Interviewer: The target is the CRISPR type III-B/RAMP module-associated protein Cmr5 from Kyrpidia, or possibly one domain of it: MQTRQQQWARDVYEKIDRVEKRSREEQKDYGRICVSFPALLHASGLCQAVAFCQAKGSAPGREHFIQFLNDLADTVGVDHSWTVAREADLVQYMRLTQRVMQAATWYKRYAEAILKVQPGED

The starting design is an 87-residue minibinder: MSEFQRTLLELIEMADKAETMEELKAAAKGFKKLRKELAKYTGTSPEAARLHTITEDILALINMVYDESDLPTFKRPLQLFRRMAEQ

Modelled complex:
């Protein structure tokens, strides 16, 4: 039996490894979201951070926002709709937010280490 | 108020006033320069480390701004970072 952190580290690694096999442009697009999402989550809260990515991901050429949200949802065990972010009660919302922050930090770590994407890099 | 703290607060005000991508990118250049200077002291100054983290978070958010329609969403978190920098 593995700890939650071990399981998340493996899951996130597999997702980042798939992205690493794509073009450098795709790696940068996905990686920029990974390195930025923890800051967005911290500053805006879960519901607003998810809504921002959903809105951006509805535009052509920005599907990587939806891909990231789907991957993050899979890691933390929520539906790809993220309806839980709007409908959870306060206690569940705060707990989900902490889980999502922890998972998003793994995405940031691996995007920096494997995809070689840094905050604020063009 | 330290010189670094003052510079960060001035850059936050510049970013808050930005109405075009060009104005935001000009502020981002200032944040990048500040990050570089702060990095020299993060190992020995807790204040520099704190300001460096705030600066990096702001730069990360600027990278999510694709056009002027994103500015309101970016500016809301900026008020939190202003308060954090003032501590």
């Amino acid at each position: 039996m593995q700890t939650r952190q071990q399981q998340w580290a493996r899951d996130v690694y597999e997702k980042i490894d798939r992205v690493e096999k794509r073009s450098r442009e795709e790696q940068k697009d996905y990686g920029r979201i990974c390195v930025s999402f923890p800051a967005l989550l911290h500053a805006s809260g879960l519901c607003q951070a998810v809504a921002f990515c959903q809105a951006k991901g509805s535009a052509p050429g920005r599907e990587h926002f939806i891909q990231f949200l789907n991957d993050l949802a899979d890691t933390v065990g929520v539906d790809h709709s993220w309806t839980v972010a709007r409908e959870a009660d306060l206690v569940q919302y705060m707990r989900l937010t902490q889980r999502v922050m922890q998972a998003a930090t793994w995405y940031k770590r691996y995007a920096e280490a494997i995809l070689k994407v840094q905050p604020g890099e063009d | 108020m330290s010189e670094f703290q003052r510079t960060l607060l001035e850059l936050i005000e510049m970013a808050d006033k930005a109405e075009t991508m060009e104005e935001l990118k000009a502020a981002a250049k200032g944040f990048k320069k500040l990050r570089k200077e702060l990095a020299k002291y993060t190992g020995t100054s807790p204040e520099a480390a704190r300001l460096h983290t705030i600066t990096e978070d702001i730069l990360a958010l600027i990278n999510m701004v694709y056009d002027e329609s994103d500015l309101p969403t970016f500016k809301r978190p900026l008020q939190l970072f202003r308060r954090m920098a003032e501590q």

Where do they meet?

Designer: The structures and outcomes here all come from computation, and none reflects a measured affinity. The target's helices offer a largely nonpolar patch of Ala39, Leu40, Ala43 and Phe52, along with Ser36 and His42. The site also includes the positively charged Arg32, Lys56 and Arg62, and a loop containing Pro119, Gly120 and Glu121. The binder meets it mainly with helices 3 and 4 and the loop between them, while helix 2 reaches that target loop.

Interviewer: How does p.Tyr66Asp, in the binder's loop, fare?

Designer: It ranks about level with the starting design, which stays. Tyr66 lies against the target's Arg62 and Phe65 and hydrogen-bonds to His64. Aspartate instead forms salt bridges with target Arg32, Lys56 and Arg62, but binder Asp67 loses its own bridge to Arg62. The gains and losses may cancel.

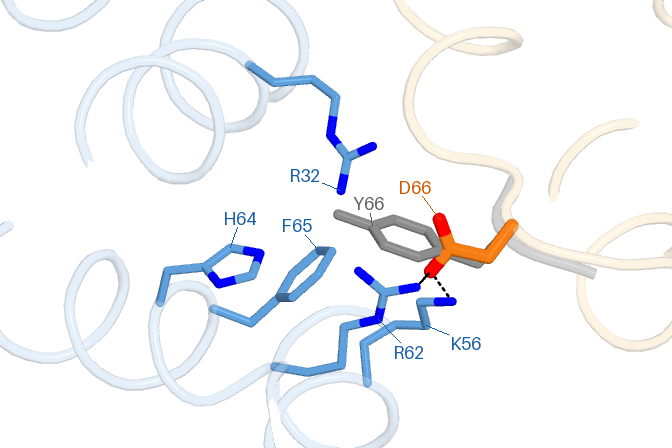
The p.Tyr66Asp site, with the old side chain gray, the new one orange, and target Arg32, Lys56, Arg62, His64 and Phe65 blue. Here and below, any dashes link polar atoms that lie close in one sampled model; the description keeps to bonds found in a majority of the models.

Interviewer: What about p.Leu59His with p.Ala60Gln, in helix 3?

Designer: That candidate ranks lower. Leu59 only grazes target Gly120, while Ala60 sits against target Ser36 and hydrogen-bonds to it through the backbone. The variant has no reliable pose. Glutamine may crowd a tight spot, but either substitution could be responsible.

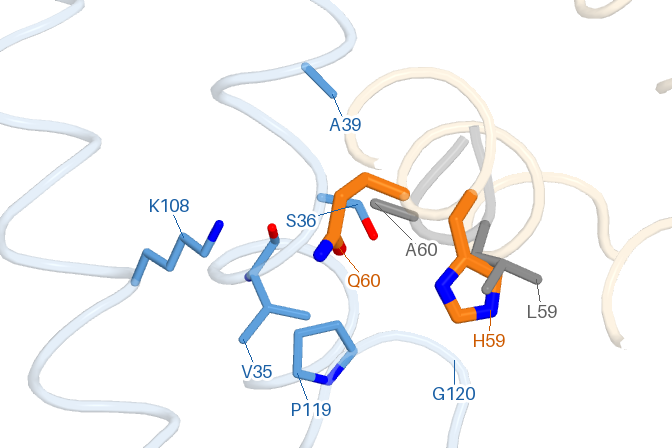
Substitutions p.Leu59His and p.Ala60Gln, with target Ser36, Ala39, Pro119 and Gly120.

Interviewer: And p.Leu59Phe with p.Tyr66Phe?

Designer: The pair underperforms in silico. It puts a ring near target Gly120 and removes the hydroxyl from Tyr66, which hydrogen-bonds to target His64. The new contacts are uncertain, and the two effects cannot be separated.

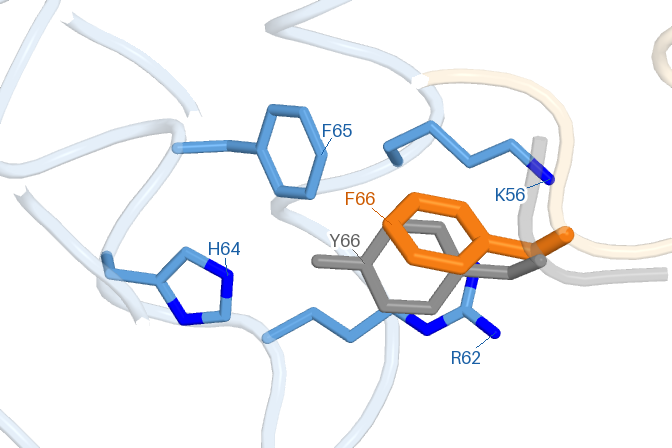
Substitution p.Tyr66Phe, with target Lys56, Arg62, His64 and Phe65.

Interviewer: What happens with p.Tyr66Gln plus p.Pro77Tyr, the latter in helix 4?

Designer: The modelled interaction gets weaker. The ring resting on target Arg62 and Phe65 is gone, and a bulky one appears where Pro77 meets target Ala43. Either might hurt, but there is no dependable structure to consult.

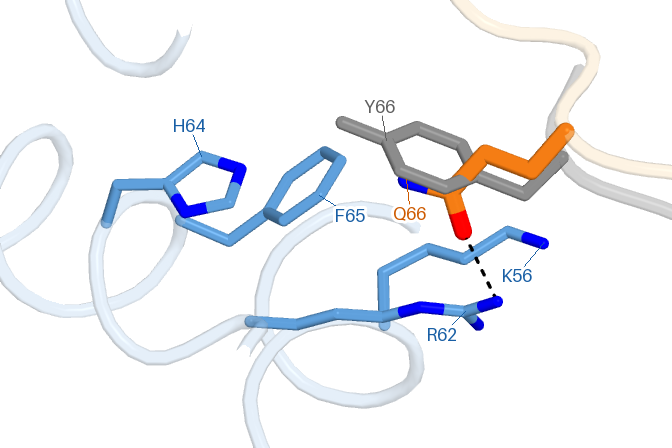
Substitution p.Tyr66Gln, with target Lys56, Arg62, His64 and Phe65.

Interviewer: How does p.Ala60Thr do alone?

Designer: It is predicted to impair binding, and the binder cannot be placed with confidence. Since Ala60 brings its backbone right up to target Ser36, I infer that there is little room for a branched side chain.

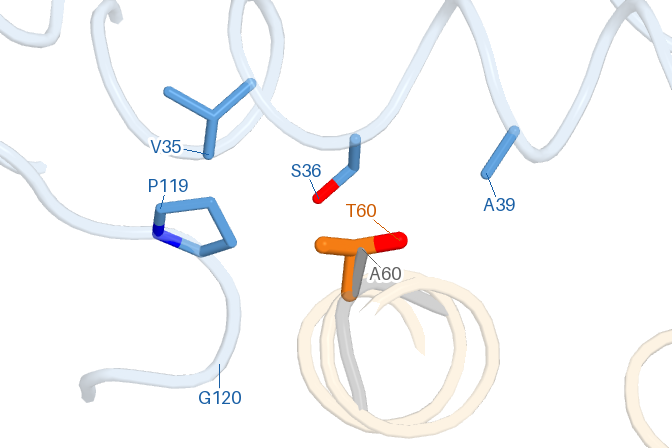
Substitution p.Ala60Thr, with target Val35, Ser36 and Ala39.

Interviewer: What about p.Ser69Thr, in helix 4?

Designer: The ranking hardly moves, so serine stays. Ser69 brushes target Lys56, and threonine finds no consistent partner. Elsewhere, binder Lys32 and Leu59 gain contacts with target Gly120, while binder Asp67 loses its salt bridge. Position 69 appears peripheral.

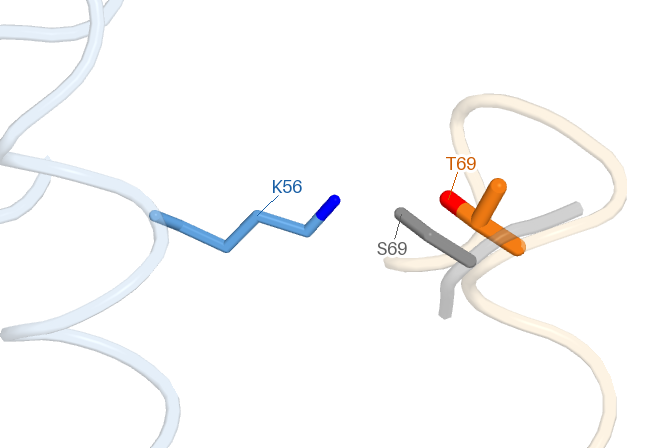
Substitution p.Ser69Thr, with target Lys56.

Interviewer: And p.Leu59Tyr with p.Asp70Asn?

Designer: This candidate ranks far lower. Asp70, in helix 4, lies against target Lys56 and forms a salt bridge with it. Asparagine has a similar shape but no charge. That is a plausible cause, though the pose is uncertain and the tyrosine may contribute.

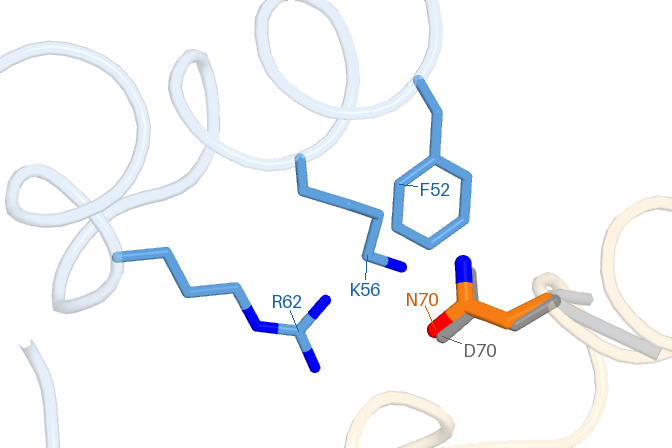
Substitution p.Asp70Asn, laid onto the earlier design's pose, with target Phe52, Lys56 and Arg62.

Interviewer: What does p.Asp70Gly do by itself?

Designer: The modelled interaction gets much weaker, with no trustworthy pose. Glycine cannot pair with target Lys56, and its flexibility might also loosen helix 4.

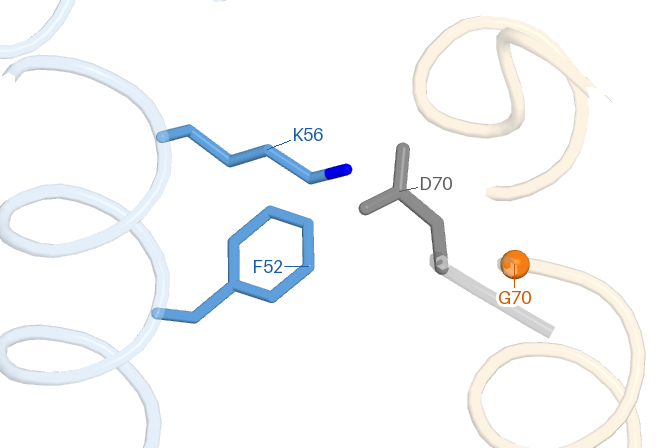
Substitution p.Asp70Gly, with target Phe52 and Lys56.

Interviewer: And p.Asp70Ala?

Designer: It also underperforms badly in silico, again without a clear pose. Alanine suits helices, so flexibility alone is a poor explanation. Every replacement here removes the negative charge facing target Lys56, which suggests that the salt bridge matters.

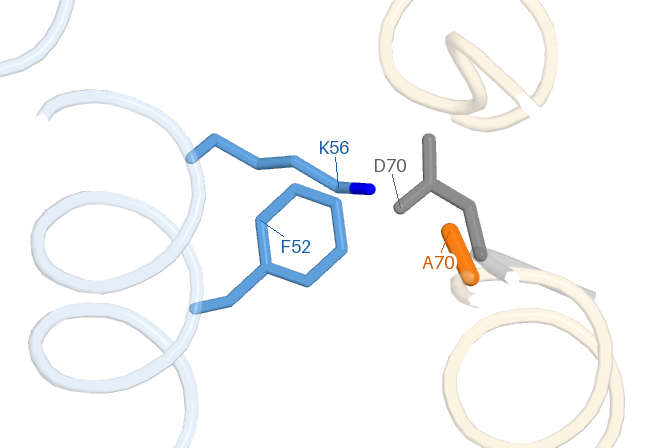
Substitution p.Asp70Ala, with target Phe52 and Lys56.

Interviewer: How about p.Leu61Trp, in helix 3?

Designer: It is predicted to impair binding severely. Leu61 nestles against target Ala39 and Leu40. Tryptophan is also hydrophobic but probably too large for that space, although no reliable structure confirms a clash.

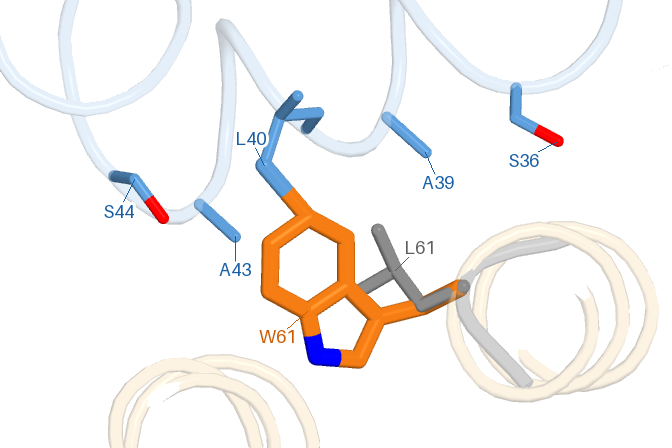
Substitution p.Leu61Trp, with target Ser36, Ala39, Leu40 and Ala43.

Interviewer: What comes of p.Pro77Gly?

Designer: It ranks far higher and becomes the best design so far. Proline rests on target Ala43, which glycine scarcely reaches. Binder Lys32 gains a hydrogen bond to the backbone of target Gly120, and binder Leu59 settles against that residue. Meanwhile, binder Asn63 and Tyr66 lose their hydrogen bonds to target Glu121 and His64, and binder Met64 leaves target Leu40. These trades do not obviously explain the gain. Removing proline may let helix 4 settle differently.

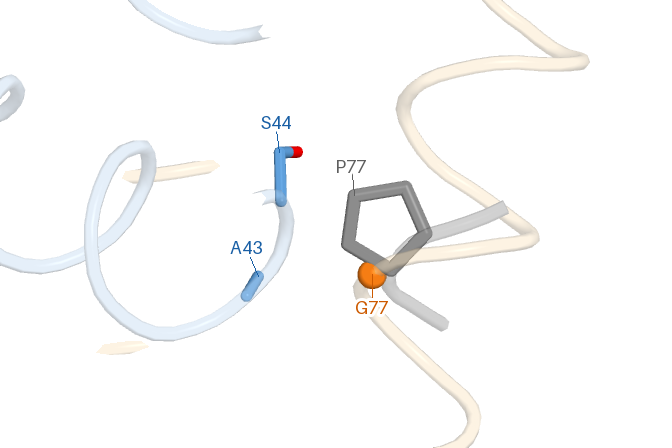
Substitution p.Pro77Gly, with target Ala43 and Ser44.

Interviewer: With Gly77 carried forward, what does p.Met64Asn do in helix 3?

Designer: The modelled interaction gets far weaker. Met64 now touches target Ser36, Phe52 and Phe65. Asparagine still meets Phe52 and hydrogen-bonds to Ser36, but binder Ala60 loses its backbone bond to that serine, and binder Asp70 loses contact with Phe52. A new hydrogen bond seems a poor exchange for nonpolar bulk beside aromatic rings.

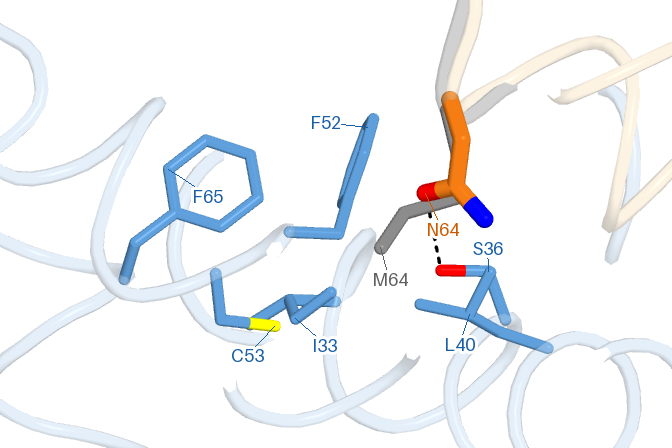
Substitution p.Met64Asn, with target Ser36, Leu40, Phe52 and Phe65.

Interviewer: And p.Lys32Ala, in helix 2?

Designer: It ranks far lower than the best design so far. Lys32 lies against target Gly120 and hydrogen-bonds to its backbone. The variant's placement is uncertain, but alanine lacks both the reach and the amino group, so it probably loses that hold on the loop.

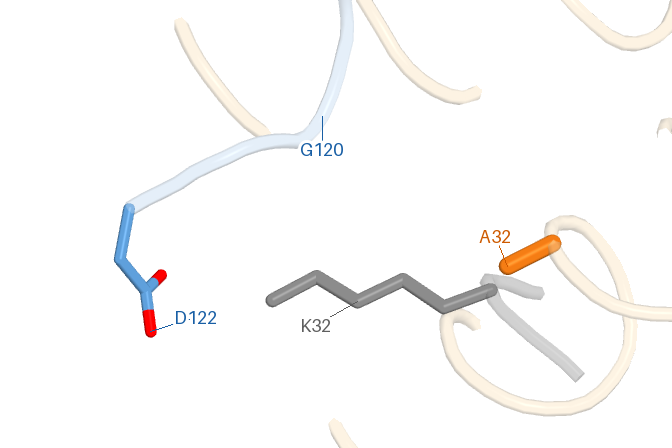
Substitution p.Lys32Ala, with target Gly120 and Asp122.

Interviewer: What about p.Met64Leu together with p.Tyr66Glu?

Designer: This candidate outperforms the best design so far in silico, and both substitutions are kept. Leu64 holds on to target Ser36 and Phe52 and trades Phe65 for Leu40. Glu66 gives up tyrosine's contact with target Phe65 but forms salt bridges with Lys56 and Arg62. Binder Phe81 also regains contact with target Ala43. Both new side chains appear to suit their surroundings, and neither can take the credit alone.

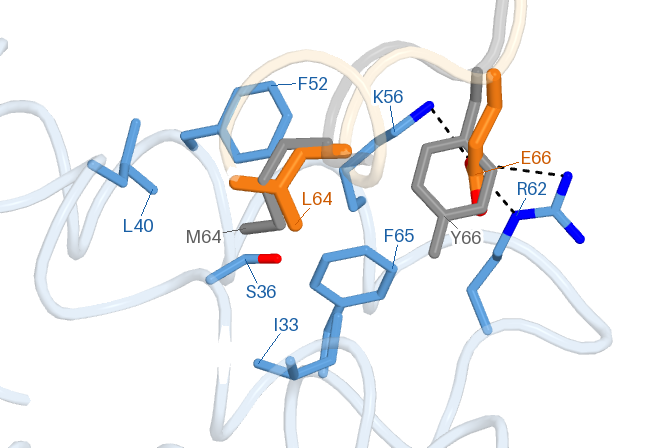
Substitutions p.Met64Leu and p.Tyr66Glu, with target Ser36, Leu40, Phe52, Lys56 and Arg62.

Interviewer: How does p.Asp57Thr, in helix 3, compare?

Designer: It ranks much lower. Both side chains touch target Ala39, so the local contact does not explain the drop. In binder helix 4, Leu80 loses target Ala43 and Met84 loses target His42, while Phe81 picks up His42. The substitution may alter how that helix sits.

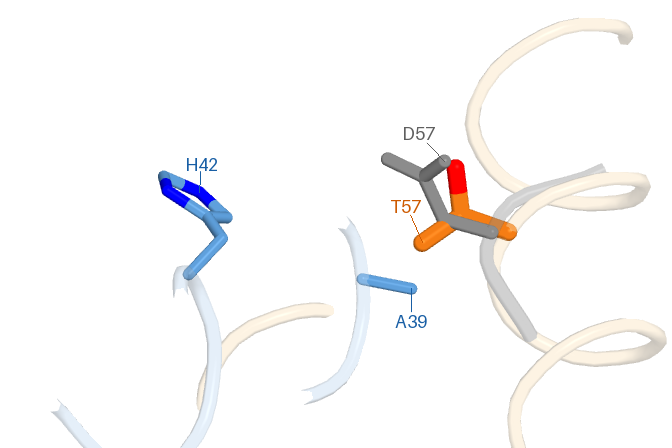
Substitution p.Asp57Thr, with target Ala39 and His42.

Interviewer: And p.Asn63Gly, also in helix 3?

Designer: It is predicted to improve binding greatly and is carried forward. Asn63 at this stage hydrogen-bonds to the backbone of target Gly120, whereas glycine merely skims target Arg32. The contacts leave the gain unexplained. Perhaps removing the side chain gives the target loop more room.

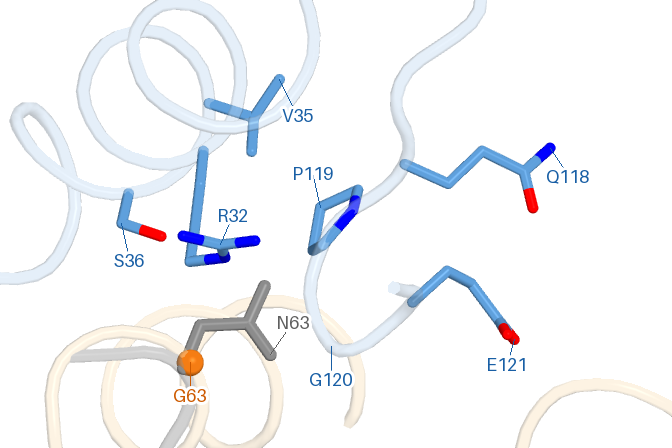
Substitution p.Asn63Gly, with target Arg32, Pro119, Gly120 and Glu121.

Interviewer: What does p.Leu80Asn do in helix 4?

Designer: The modelled interaction gets weaker, so leucine stays. Leu80 covers target His42 and Ala43, and asparagine replaces that packing with a hydrogen bond to the Ala43 backbone. Burying an amide means giving up its contacts with water, a cost this bond may not repay.

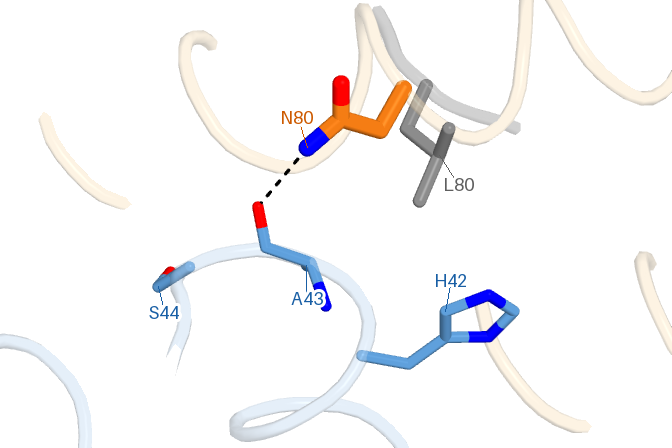
Substitution p.Leu80Asn, with target His42, Ala43 and Ser44.

Interviewer: Which design comes out best overall?

Designer: The one carrying p.Asn63Gly, p.Met64Leu, p.Tyr66Glu and p.Pro77Gly. It ranks far higher than the start, and its interface is confidently predicted. Its sequence is: MSEFQRTLLELIEMADKAETMEELKAAAKGFKKLRKELAKYTGTSPEAARLHTITEDILALIGLVEDESDLPTFKRGLQLFRRMAEQ

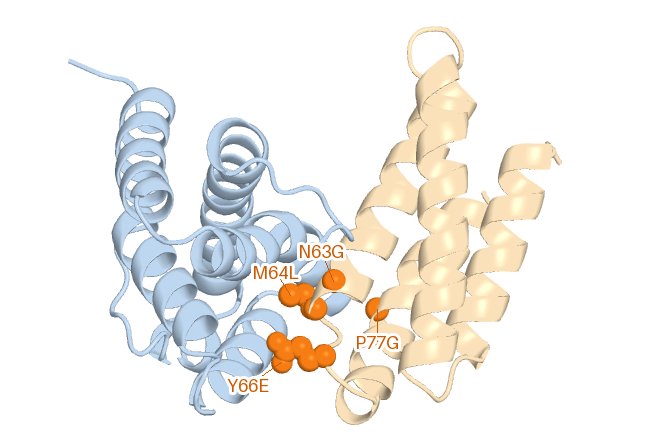
The whole final complex, with the target pale blue, the binder pale orange, and side chains that differ from the start as orange spheres.

Interviewer: So what does this target want from a binder?

Designer: The predictions favor a nonpolar centre of moderate size: binder Leu61 and Leu64 over the target's Ala39, Leu40 and Phe52, and binder Leu80 over its His42 and Ala43. They favor a small residue, Ala60, against target Ser36, and glycine over the original residues at binder positions 63 and 77.

Around that centre, they favor binder Asp70 paired with target Lys56, binder Lys32 reaching the backbone of target Gly120, and aspartate over threonine at binder position 57. Binder Glu66 complements target Lys56 and Arg62, though its benefit appears only alongside Leu64, and aspartate there makes little difference to the starting design.

In the binder, the predictions argue against removing the charge at 70, shortening Lys32, adding bulk at 60 or 61, and trading nonpolar packing at 64 or 80 for a hydrogen bond. Rings at 59 are suspect too, but they appear only in paired substitutions.